# A minibinder against a bacterial formylmethanofuran dehydrogenase subunit E domain-containing protein

Let us begin with an aspartate. It sat in a loop of our target, a bacterial formylmethanofuran dehydrogenase subunit E domain-containing protein, where both a strand and a helix of the binder reached it. Every structure and outcome here was computed, and none was confirmed by experiment.

The target sequence: MPFPAFFDDAPAITLFDPLAAFLGAPSDGMIRYGYGDAVRLAGHSCPTVAGAWLMSLAAMAALWPGAVPERGQMRVMMADAQDSGVTGVMAAVAGLVTGAAGAGGFKGIAGRFTRADLLAFGAATGAEMTFQRLDTGCRVAASYHPELVPADPEMRDRLQSLLSGRGDAEDAQRFAQLWQDRVKRILVDHADEPGLIQLTVTA

The starting 74-residue minibinder: SEETIYTIVYLRADDKTYVFFHSNLGFSAWVIDPNTDEGEPIDIGVESAEELRRYVRRMRRELRRRREEERRRR

Predicted starting complex, target first:
Amino acid sequence: MPFPAFFDDAPAITLFDPLAAFLGAPSDGMIRYGYGDAVRLAGHSCPTVAGAWLMSLAAMAALWPGAVPERGQMRVMMADAQDSGVTGVMAAVAGLVTGAAGAGGFKGIAGRFTRADLLAFGAATGAEMTFQRLDTGCRVAASYHPELVPADPEMRDRLQSLLSGRGDAEDAQRFAQLWQDRVKRILVDHADEPGLIQLTVTA
Amino acid sequence: SEETIYTIVYLRADDKTYVFFHSNLGFSAWVIDPNTDEGEPIDIGVESAEELRRYVRRMRRELRRRREEERRRR
Repeated sequence: MPFPAFFDDAPAITLFDPLAAFLGAPSDGMIRYGYGDAVRLAGHSCPTVAGAWLMSLAAMAALWPGAVPERGQMRVMMADAQDSGVTGVMAAVAGLVTGAAGAGGFKGIAGRFTRADLLAFGAATGAEMTFQRLDTGCRVAASYHPELVPADPEMRDRLQSLLSGRGDAEDAQRFAQLWQDRVKRILVDHADEPGLIQLTVTA
Repeated sequence: SEETIYTIVYLRADDKTYVFFHSNLGFSAWVIDPNTDEGEPIDIGVESAEELRRYVRRMRRELRRRREEERRRR
């Protein structure tokens, strides 16, 4: 079962995870994440998963300029409540790549490698997602503007036919194609679009 | 102080990651080797957002072309 080919062209990241190194898998602690990993976690590929992916990678690049980010070394703060809109989906994607977890996360070993309580909701920070590096205190507020990459109008027509019960197999195939085409445009074609992802860094 | 980043782009090639920034402080680029603690800055010679976009798109096309050739060359 292959993912769409464009997943390989999306941004990807390698992080050093000191817990993974300590426990010996991978022994060098270097974990590579690709967009497909976020999709396996979320169970679907959509503009929300794509946006959370882009915001997370961008924030880590800003927090570790010119260096490999450390997994588990940052707090993630969501502006909205976990059950509000798509907030939970975005947080799940960020948690995957950053290692930040809620109260049920890994409690650590002798005070080290704690992942619990690094992900929080309802932070009222004025940005959808805020990432804070624990050792330096540096903070990155990120926002996502998918409206700059609008869906093909045909996608909505095809979806409406399917939801009304009048759609056929061609409508379903075309809808899925157009749905993933927008995700591709967000992740690959417009990855350099000014303002698609905006960051504010506070040292 | 506060920095606003308008554009940040990742490109992965071979085992390395290339990161490009456009902020209110200007333009910068880095190549990061996951086996070292330090990234290496890259002088890409761009002075505008449009130049950065063209540079990134050319690089993306070249990296995709090389990957296609490697997959098919045998």

That aspartate was the target's Asp192. Nearby, the binder's first strand paired with the target strand carrying Leu199 and Val201, then passed the target helix carrying Leu57, Ala58 and Ala61. Each variant edited the running best, initially this starting binder.

## Variant 1: I5L/Y10F/R57K

On the binder's first strand, Ile5 lay against target Leu199 and Val201, while Tyr10 touched target Leu57 and hydrogen-bonded to the Ala61 backbone. From the binder's helix, Arg57 formed a salt bridge with Asp192.

Introducing I5L/Y10F/R57K lowered predicted affinity, and the edits were dropped. No reliable pose emerged, so we could not tell whether the altered branching, the missing hydroxyl or the different cation was responsible.

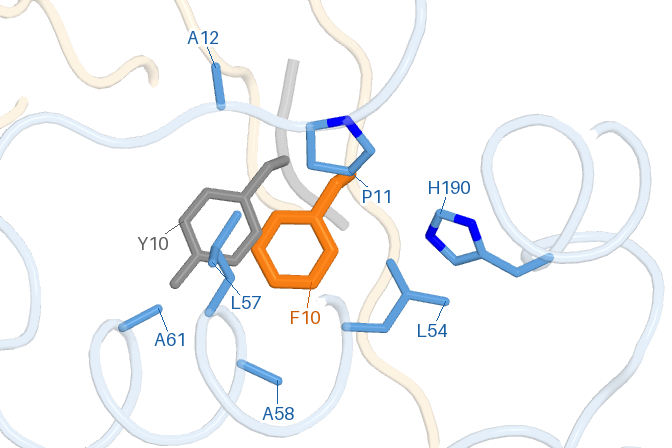
Y10F near target Leu57, Ala58 and Ala61, with the old side chain gray, the new one orange and target residues blue. These views use one predicted model apiece and draw its polar contacts as dashes; a bond that most other predictions lack is treated as absent in the text.

## Variant 2: R67P

Arg67, late in the binder's helix, formed a salt bridge with target Asp9. Per the model, R67P probably left affinity about the same, and it was not kept.

Proline made no lasting contact, and binder Arg64 also lost its bridge to Asp9. That suggested these outlying charge pairs contributed little.

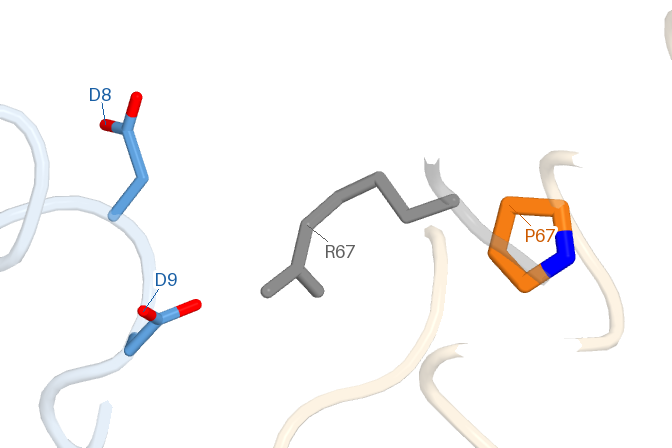
R67P beside target Asp8 and Asp9.

## Variant 3: R57D/R60V

In the same helix, Arg57 paired with target Asp192, and Arg60 grazed target Val188 and Ala191. The R57D/R60V variant was expected to bind more weakly than the running best and was set aside.

Its placement was uncertain. A carboxylate facing Asp192 plausibly turned attraction into repulsion, though the valine could also have mattered.

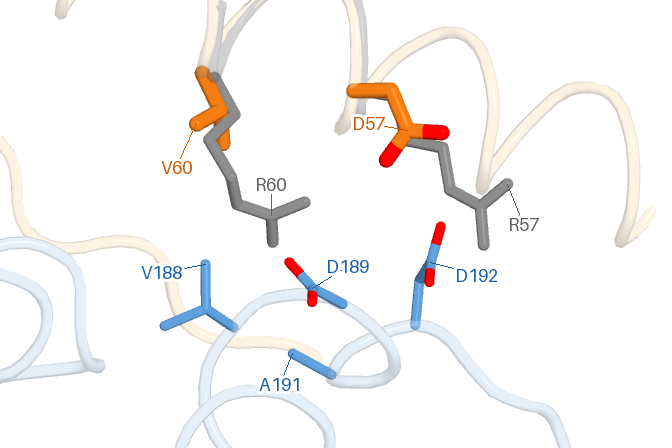
R57D/R60V laid onto the earlier design's pose, near target Val188, Ala191 and Asp192.

## Variant 4: I8V/R67M

Ile8, on the binder's first strand, rested on target Ala58, while Arg67 paired with target Asp9. Set against the running best, I8V/R67M outperformed it in the prediction, and both edits were carried forward.

Val8 still touched Ala58, Met67 found no stable partner, and binder Trp30 gained contact with target Pro65. Perhaps the smaller valine fitted the target helix more comfortably, but its effect was not isolated.

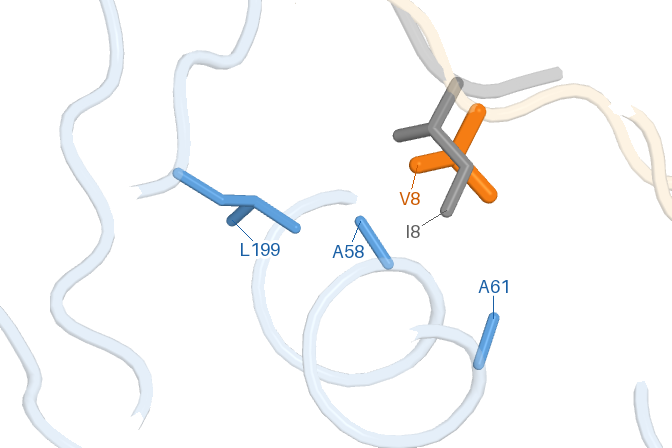
I8V with target Ala58, Ala61 and Leu199.

## Variant 5: P34E

Pro34, in a binder loop, only brushed target Met30 and Val68. If P34E was introduced, the prediction went, binding would improve greatly. This became the running best.

Glu34 lay against target Thr14 and hydrogen-bonded to it, while binder Asp37 gained a hydrogen bond to the target's Val68 backbone. A longer, polar side chain, and perhaps a freer loop, apparently reached a surface that proline could not.

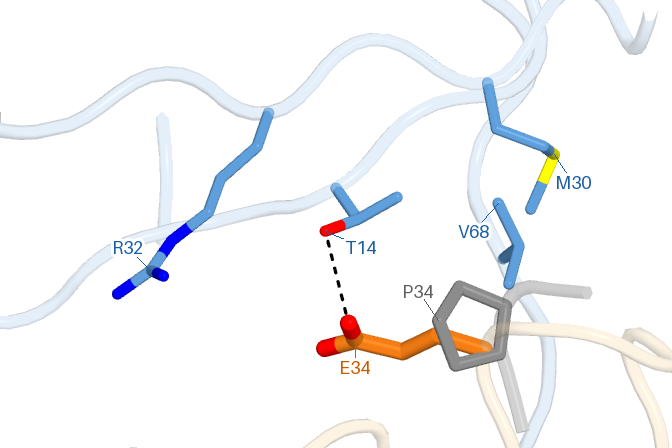
P34E among target Thr14, Met30, Arg32 and Val68.

## Variant 6: R12N/L52W

Arg12, on the binder's first strand, pressed against the target's Arg32. Leu52, in the binder's helix, had no consistent contact. R12N/L52W yielded a binder predicted to grip more firmly, and both edits stayed.

Asn12 hydrogen-bonded to the target's Ala12 backbone, while Trp52 only skimmed Asp192. Binder Arg53 and Arg60 gained hydrogen bonds to the target backbone, though Tyr10 lost its bond to Ala61. Relief of repulsion between positive charges was a likely contributor.

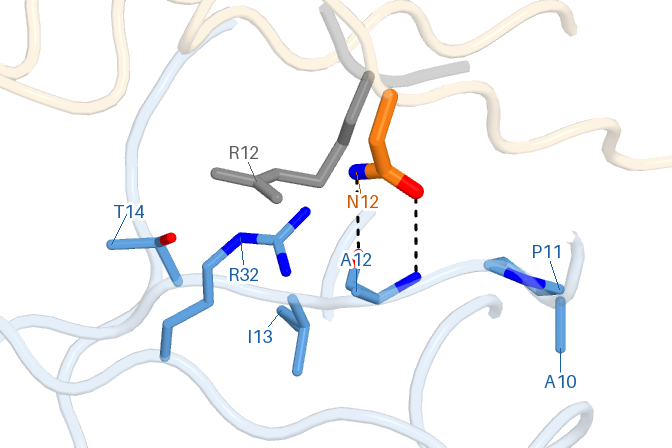
R12N near target Ala12, Thr14 and Arg32.

## Variant 7: T7K/F21I

The binder's first-strand Thr7 sat against target Asp192, and its second-strand Phe21 covered target Ala61 and Ala62. Introducing T7K/F21I sharply lowered predicted affinity, and the pair was discarded.

Lys7 reached target His190 and Ala191, while Ile21 scarcely met Ala61. Binder Ser1 and Tyr6 lost their backbone bonds to target Ala203 and Gly195, suggesting that the strand pairing had loosened.

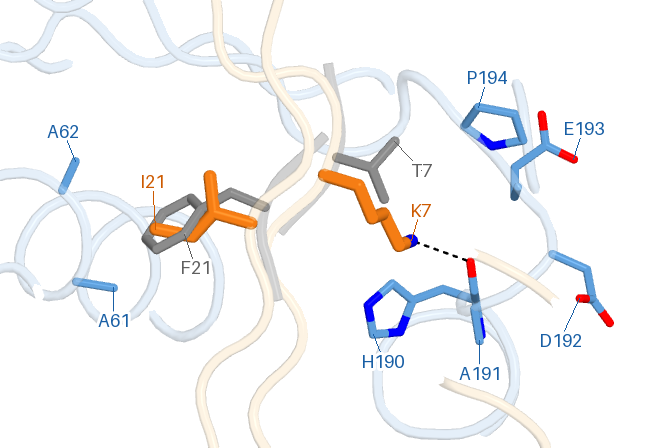
T7K/F21I with target Ala61, Ala62, His190 and Asp192.

## Variant 8: I5L/T7Y

Binder Ile5 contacted target Leu199 and Val201, and Thr7 contacted Asp192. Per the model, I5L/T7Y probably lowered affinity a great deal, so the running best stood.

There was no trustworthy pose to inspect. Both edits removed beta-branched residues, which favor extended backbones, so a less well-formed strand was one possible explanation.

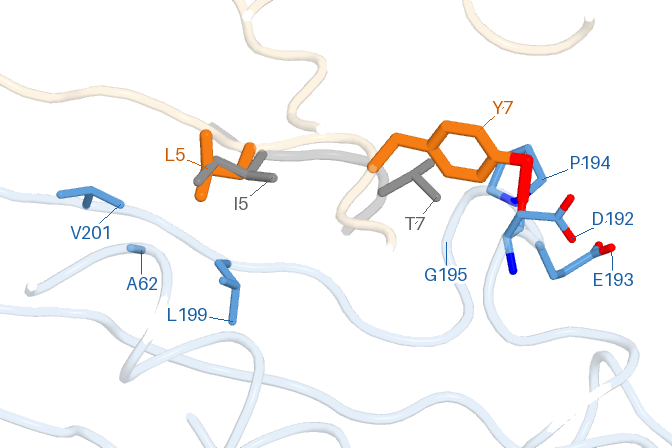
I5L/T7Y with target Asp192, Leu199 and Val201.

## Variant 9: S1G/Y10D

The binder's terminal Ser1 shared a backbone bond with target Ala203, and Tyr10 nestled among target Pro11, Leu57 and Ala61. The S1G/Y10D variant was expected to show weaker binding and was not retained.

Both new residues made only glancing contact, and binder Arg53 let go of Asp192. A short, charged aspartate probably suited the nonpolar patch poorly, although the lost terminal bond may have contributed.

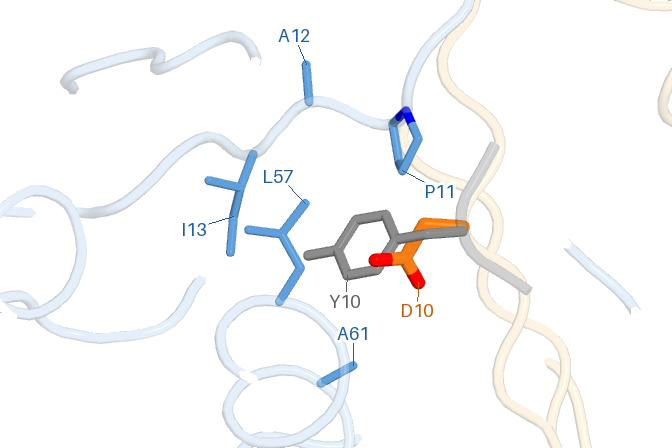
Y10D facing target Pro11, Leu57 and Ala61.

## Variant 10: I5M/V8M

Binder Ile5 spanned target Leu199 and Val201, while Val8 met target Ala58. In the computed comparison, I5M/V8M fell far short of the running best and was dropped.

Met5 kept its backbone bond but lost Val201, and Met8 extended to target Ala61. Binder Thr4 left target Gln198, and Arg53 lost its bonds to Asp192. The longer side chains may have nudged the strand out of place.

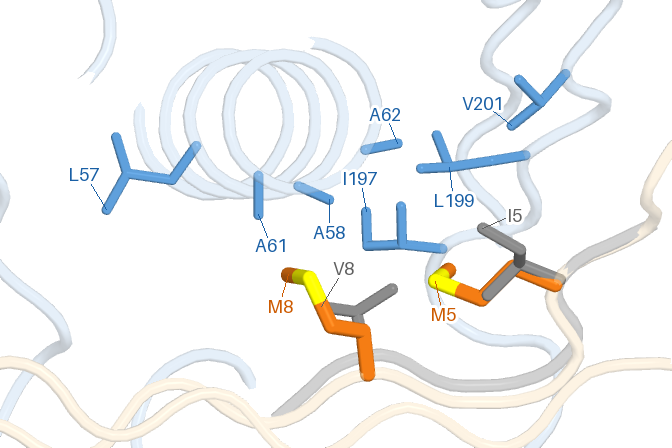
I5M/V8M with target Ala58, Ala61, Leu199 and Val201.

## Variant 11: E2V/E3T

Near the binder's amino terminus, Glu2 leaned on target Thr200, and Glu3 paired with the target's Val201 backbone. With E2V/E3T introduced, binding was predicted to stay about the same, and the running best remained.

Val2 made only slight contact, but Thr3 preserved the backbone bond. Here the main chain seemed to matter more than the side chains.

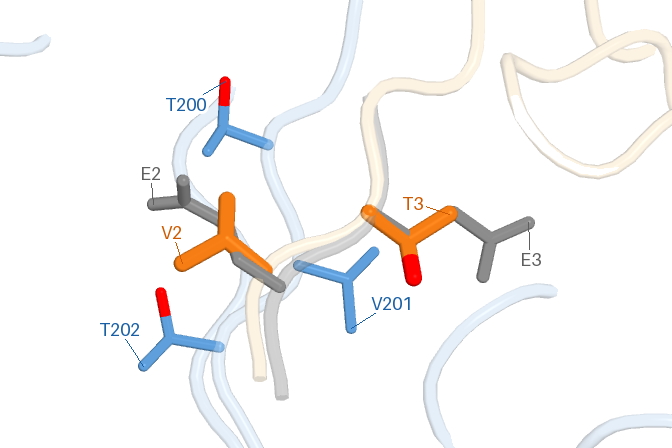
E2V/E3T alongside target Thr200, Val201 and Thr202.

## Variant 12: I32Q/D37I

Ile32, on the binder's third strand, lay over target Gly66 and Ala67. Asp37, on its fourth, hydrogen-bonded to the target's Val68 backbone. I32Q/D37I yielded a binder modelled as gripping less firmly, and neither edit was kept.

Gln32 shifted to Val68, and Ile37 paired with that residue's backbone. Losing nonpolar cover over the target loop may have outweighed the new bonding, but the contacts did not settle it.

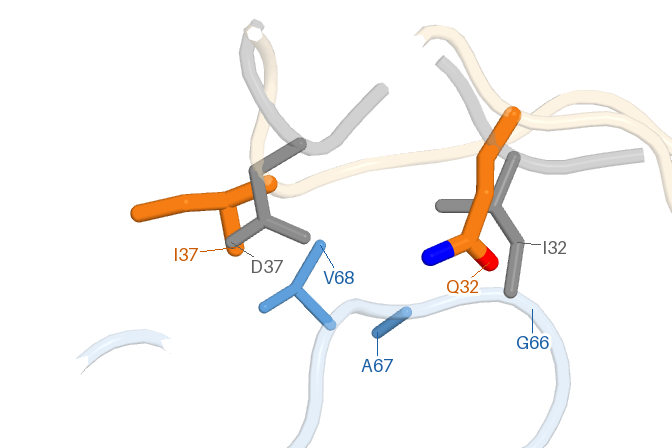
I32Q/D37I beside target Gly66, Ala67 and Val68.

## Variant 13: T7G/V8A/M59L

Binder Thr7 and Val8 touched target Asp192 and Ala58, respectively, while Met59 in the binder's helix had no regular partner. Introducing T7G/V8A/M59L reduced predicted affinity, and the set was left behind.

Gly7 and Ala8 hardly reached the target, Leu59 remained uninvolved, and binder Ile5 lost target Val201. Trimming the strand probably cost both packing and stiffness.

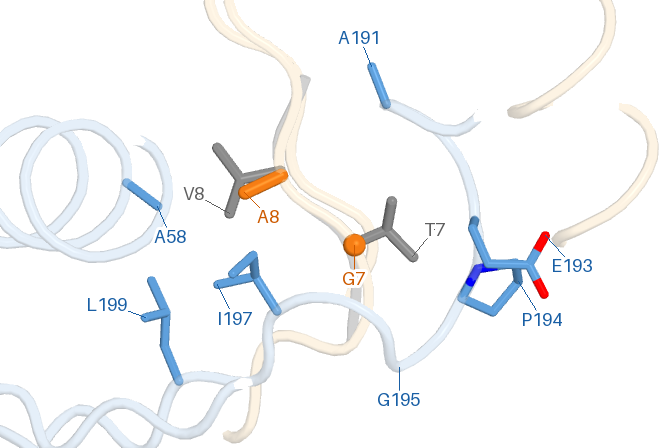
T7G/V8A near target Ala58, Ala191 and Ile197.

## Variant 14: F21M/D37G/M67R

Binder Phe21 covered target Ala61 and Ala62, Asp37 bonded to target Val68, and Met67 had no lasting contact. Per the model, F21M/D37G/M67R probably boosted affinity, and all three edits went forward.

Met21 kept Ala61, Gly37 only brushed the target, and the restored Arg67 bridged to Asp9. Binder Tyr10 regained its bond to the Ala61 backbone. Flexible methionine may have let that tyrosine settle, but no single edit could be credited.

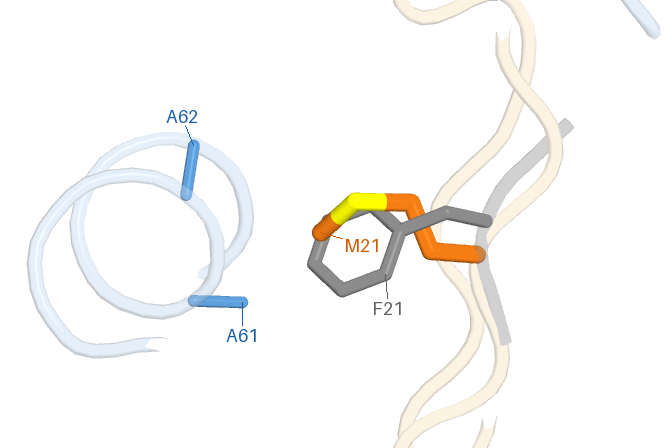
F21M against target Ala61 and Ala62.

## Variant 15: E3M

Binder Glu3 now rested on target Val201 as well as pairing with its backbone. The E3M variant was expected to bind on par with the running best and was not adopted.

Met3 preserved both interactions, suggesting that the negative charge was dispensable.

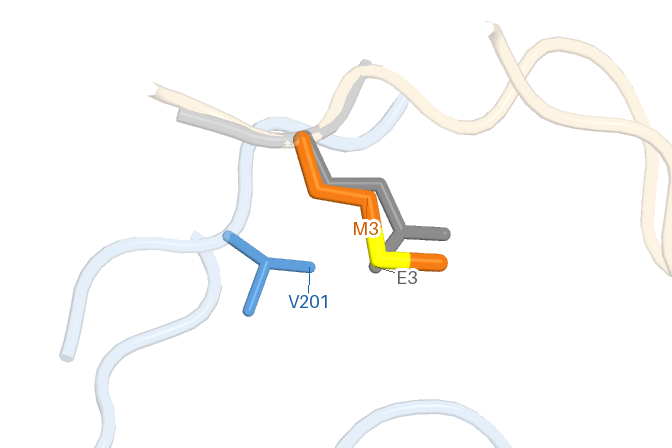
E3M next to target Val201.

## Variant 16: E3I/Y10Q

Binder Glu3 lay on target Val201. Tyr10 touched target Pro11, Ile13, Leu57 and Ala61, hydrogen-bonding to the Leu57 and Ala61 backbones. In predicted standing, E3I/Y10Q matched the running best without replacing it.

Ile3 kept the backbone pairing, and Gln10 retained only Leu57, hydrogen bond included. The contacts did not explain why losing so much packing cost so little.

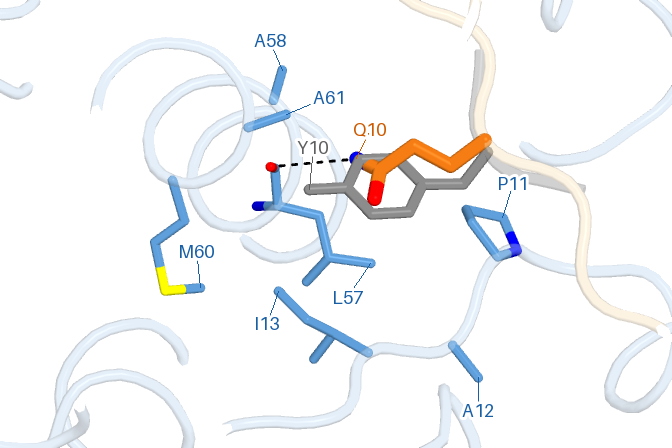
Y10Q among target Pro11, Ile13, Leu57 and Ala61.

## Variant 17: E3I/Y6M

Binder Glu3 and Tyr6 made backbone bonds to target Val201 and Gly195, respectively. If E3I/Y6M was introduced, modelled binding stayed about the same, so the running best held.

Both bonds survived, presumably because neither depended on a particular side chain.

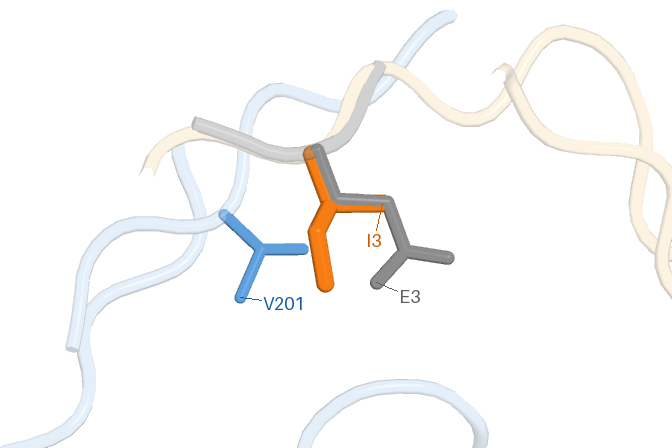
E3I next to target Val201.

## Variant 18: Y10F/W30Y

Binder Tyr10 occupied the patch around target Leu57 and Ala61, and third-strand Trp30 covered target Pro65 and Gly66. Y10F/W30Y yielded a binder predicted to grip about as firmly, and the edits were not taken up.

Both new rings kept the packing, though Phe10 lost the hydrogen bonds. The hydroxyl therefore seemed optional, which cast suspicion on I5L or R57K in the first variant.

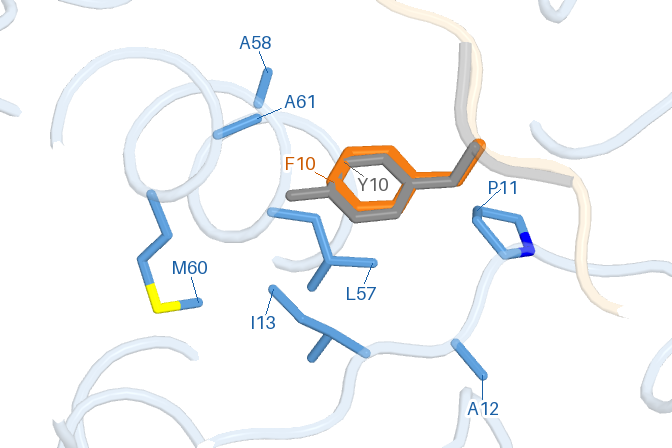
Y10F among target Pro11, Ile13, Leu57 and Ala61.

## The overall picture

Variant 14 was the overall best, predicted to bind far better than the start. Its net edits were I8V/R12N/F21M/P34E/D37G/L52W.

Its sequence: SEETIYTVVYLNADDKTYVFMHSNLGFSAWVIDENTGEGEPIDIGVESAEEWRRYVRRMRRELRRRREEERRRR

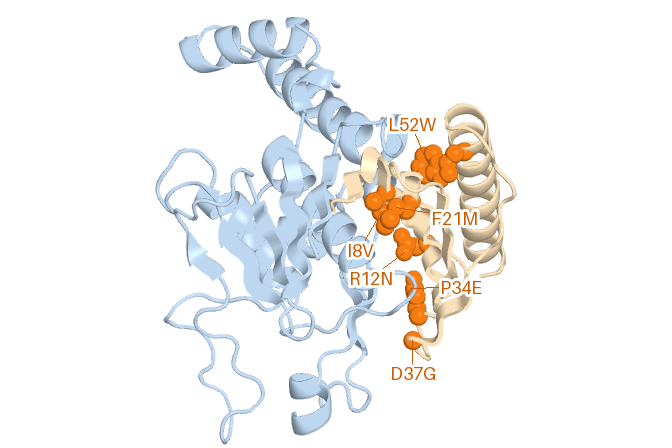
The whole final complex, with the target pale blue, the binder pale orange and side chains that differ from the start as orange spheres.

So what did this target want? The predictions favored a binder strand paired along target Gly195 to Val201, with beta-branched residues at binder positions 5, 7 and 8: isoleucine, threonine and valine. Positions 2, 3 and 6 were more permissive. Position 10 accepted an aromatic ring or neutral glutamine, and position 30 either tryptophan or tyrosine. The best design also placed nonpolar Met21 and Ile32 against the target's helix and adjoining loop.

Around that core, the predictions favored complementary charge. Binder Arg53 and Arg57 held target Asp192, neutral Asn12 replaced a positive charge beside target Arg32, and Glu34 ended up touching target Thr14 and salt-bridging that same arginine. P34E was the only gain traceable to a single edit.

What to avoid was less certain, because those edits came in groups. Still, the predictions disfavored variants that put leucine or methionine at binder position 5, lengthened or trimmed Thr7 and Val8, placed aspartate at position 10, or set a negative charge opposite the target's Asp192.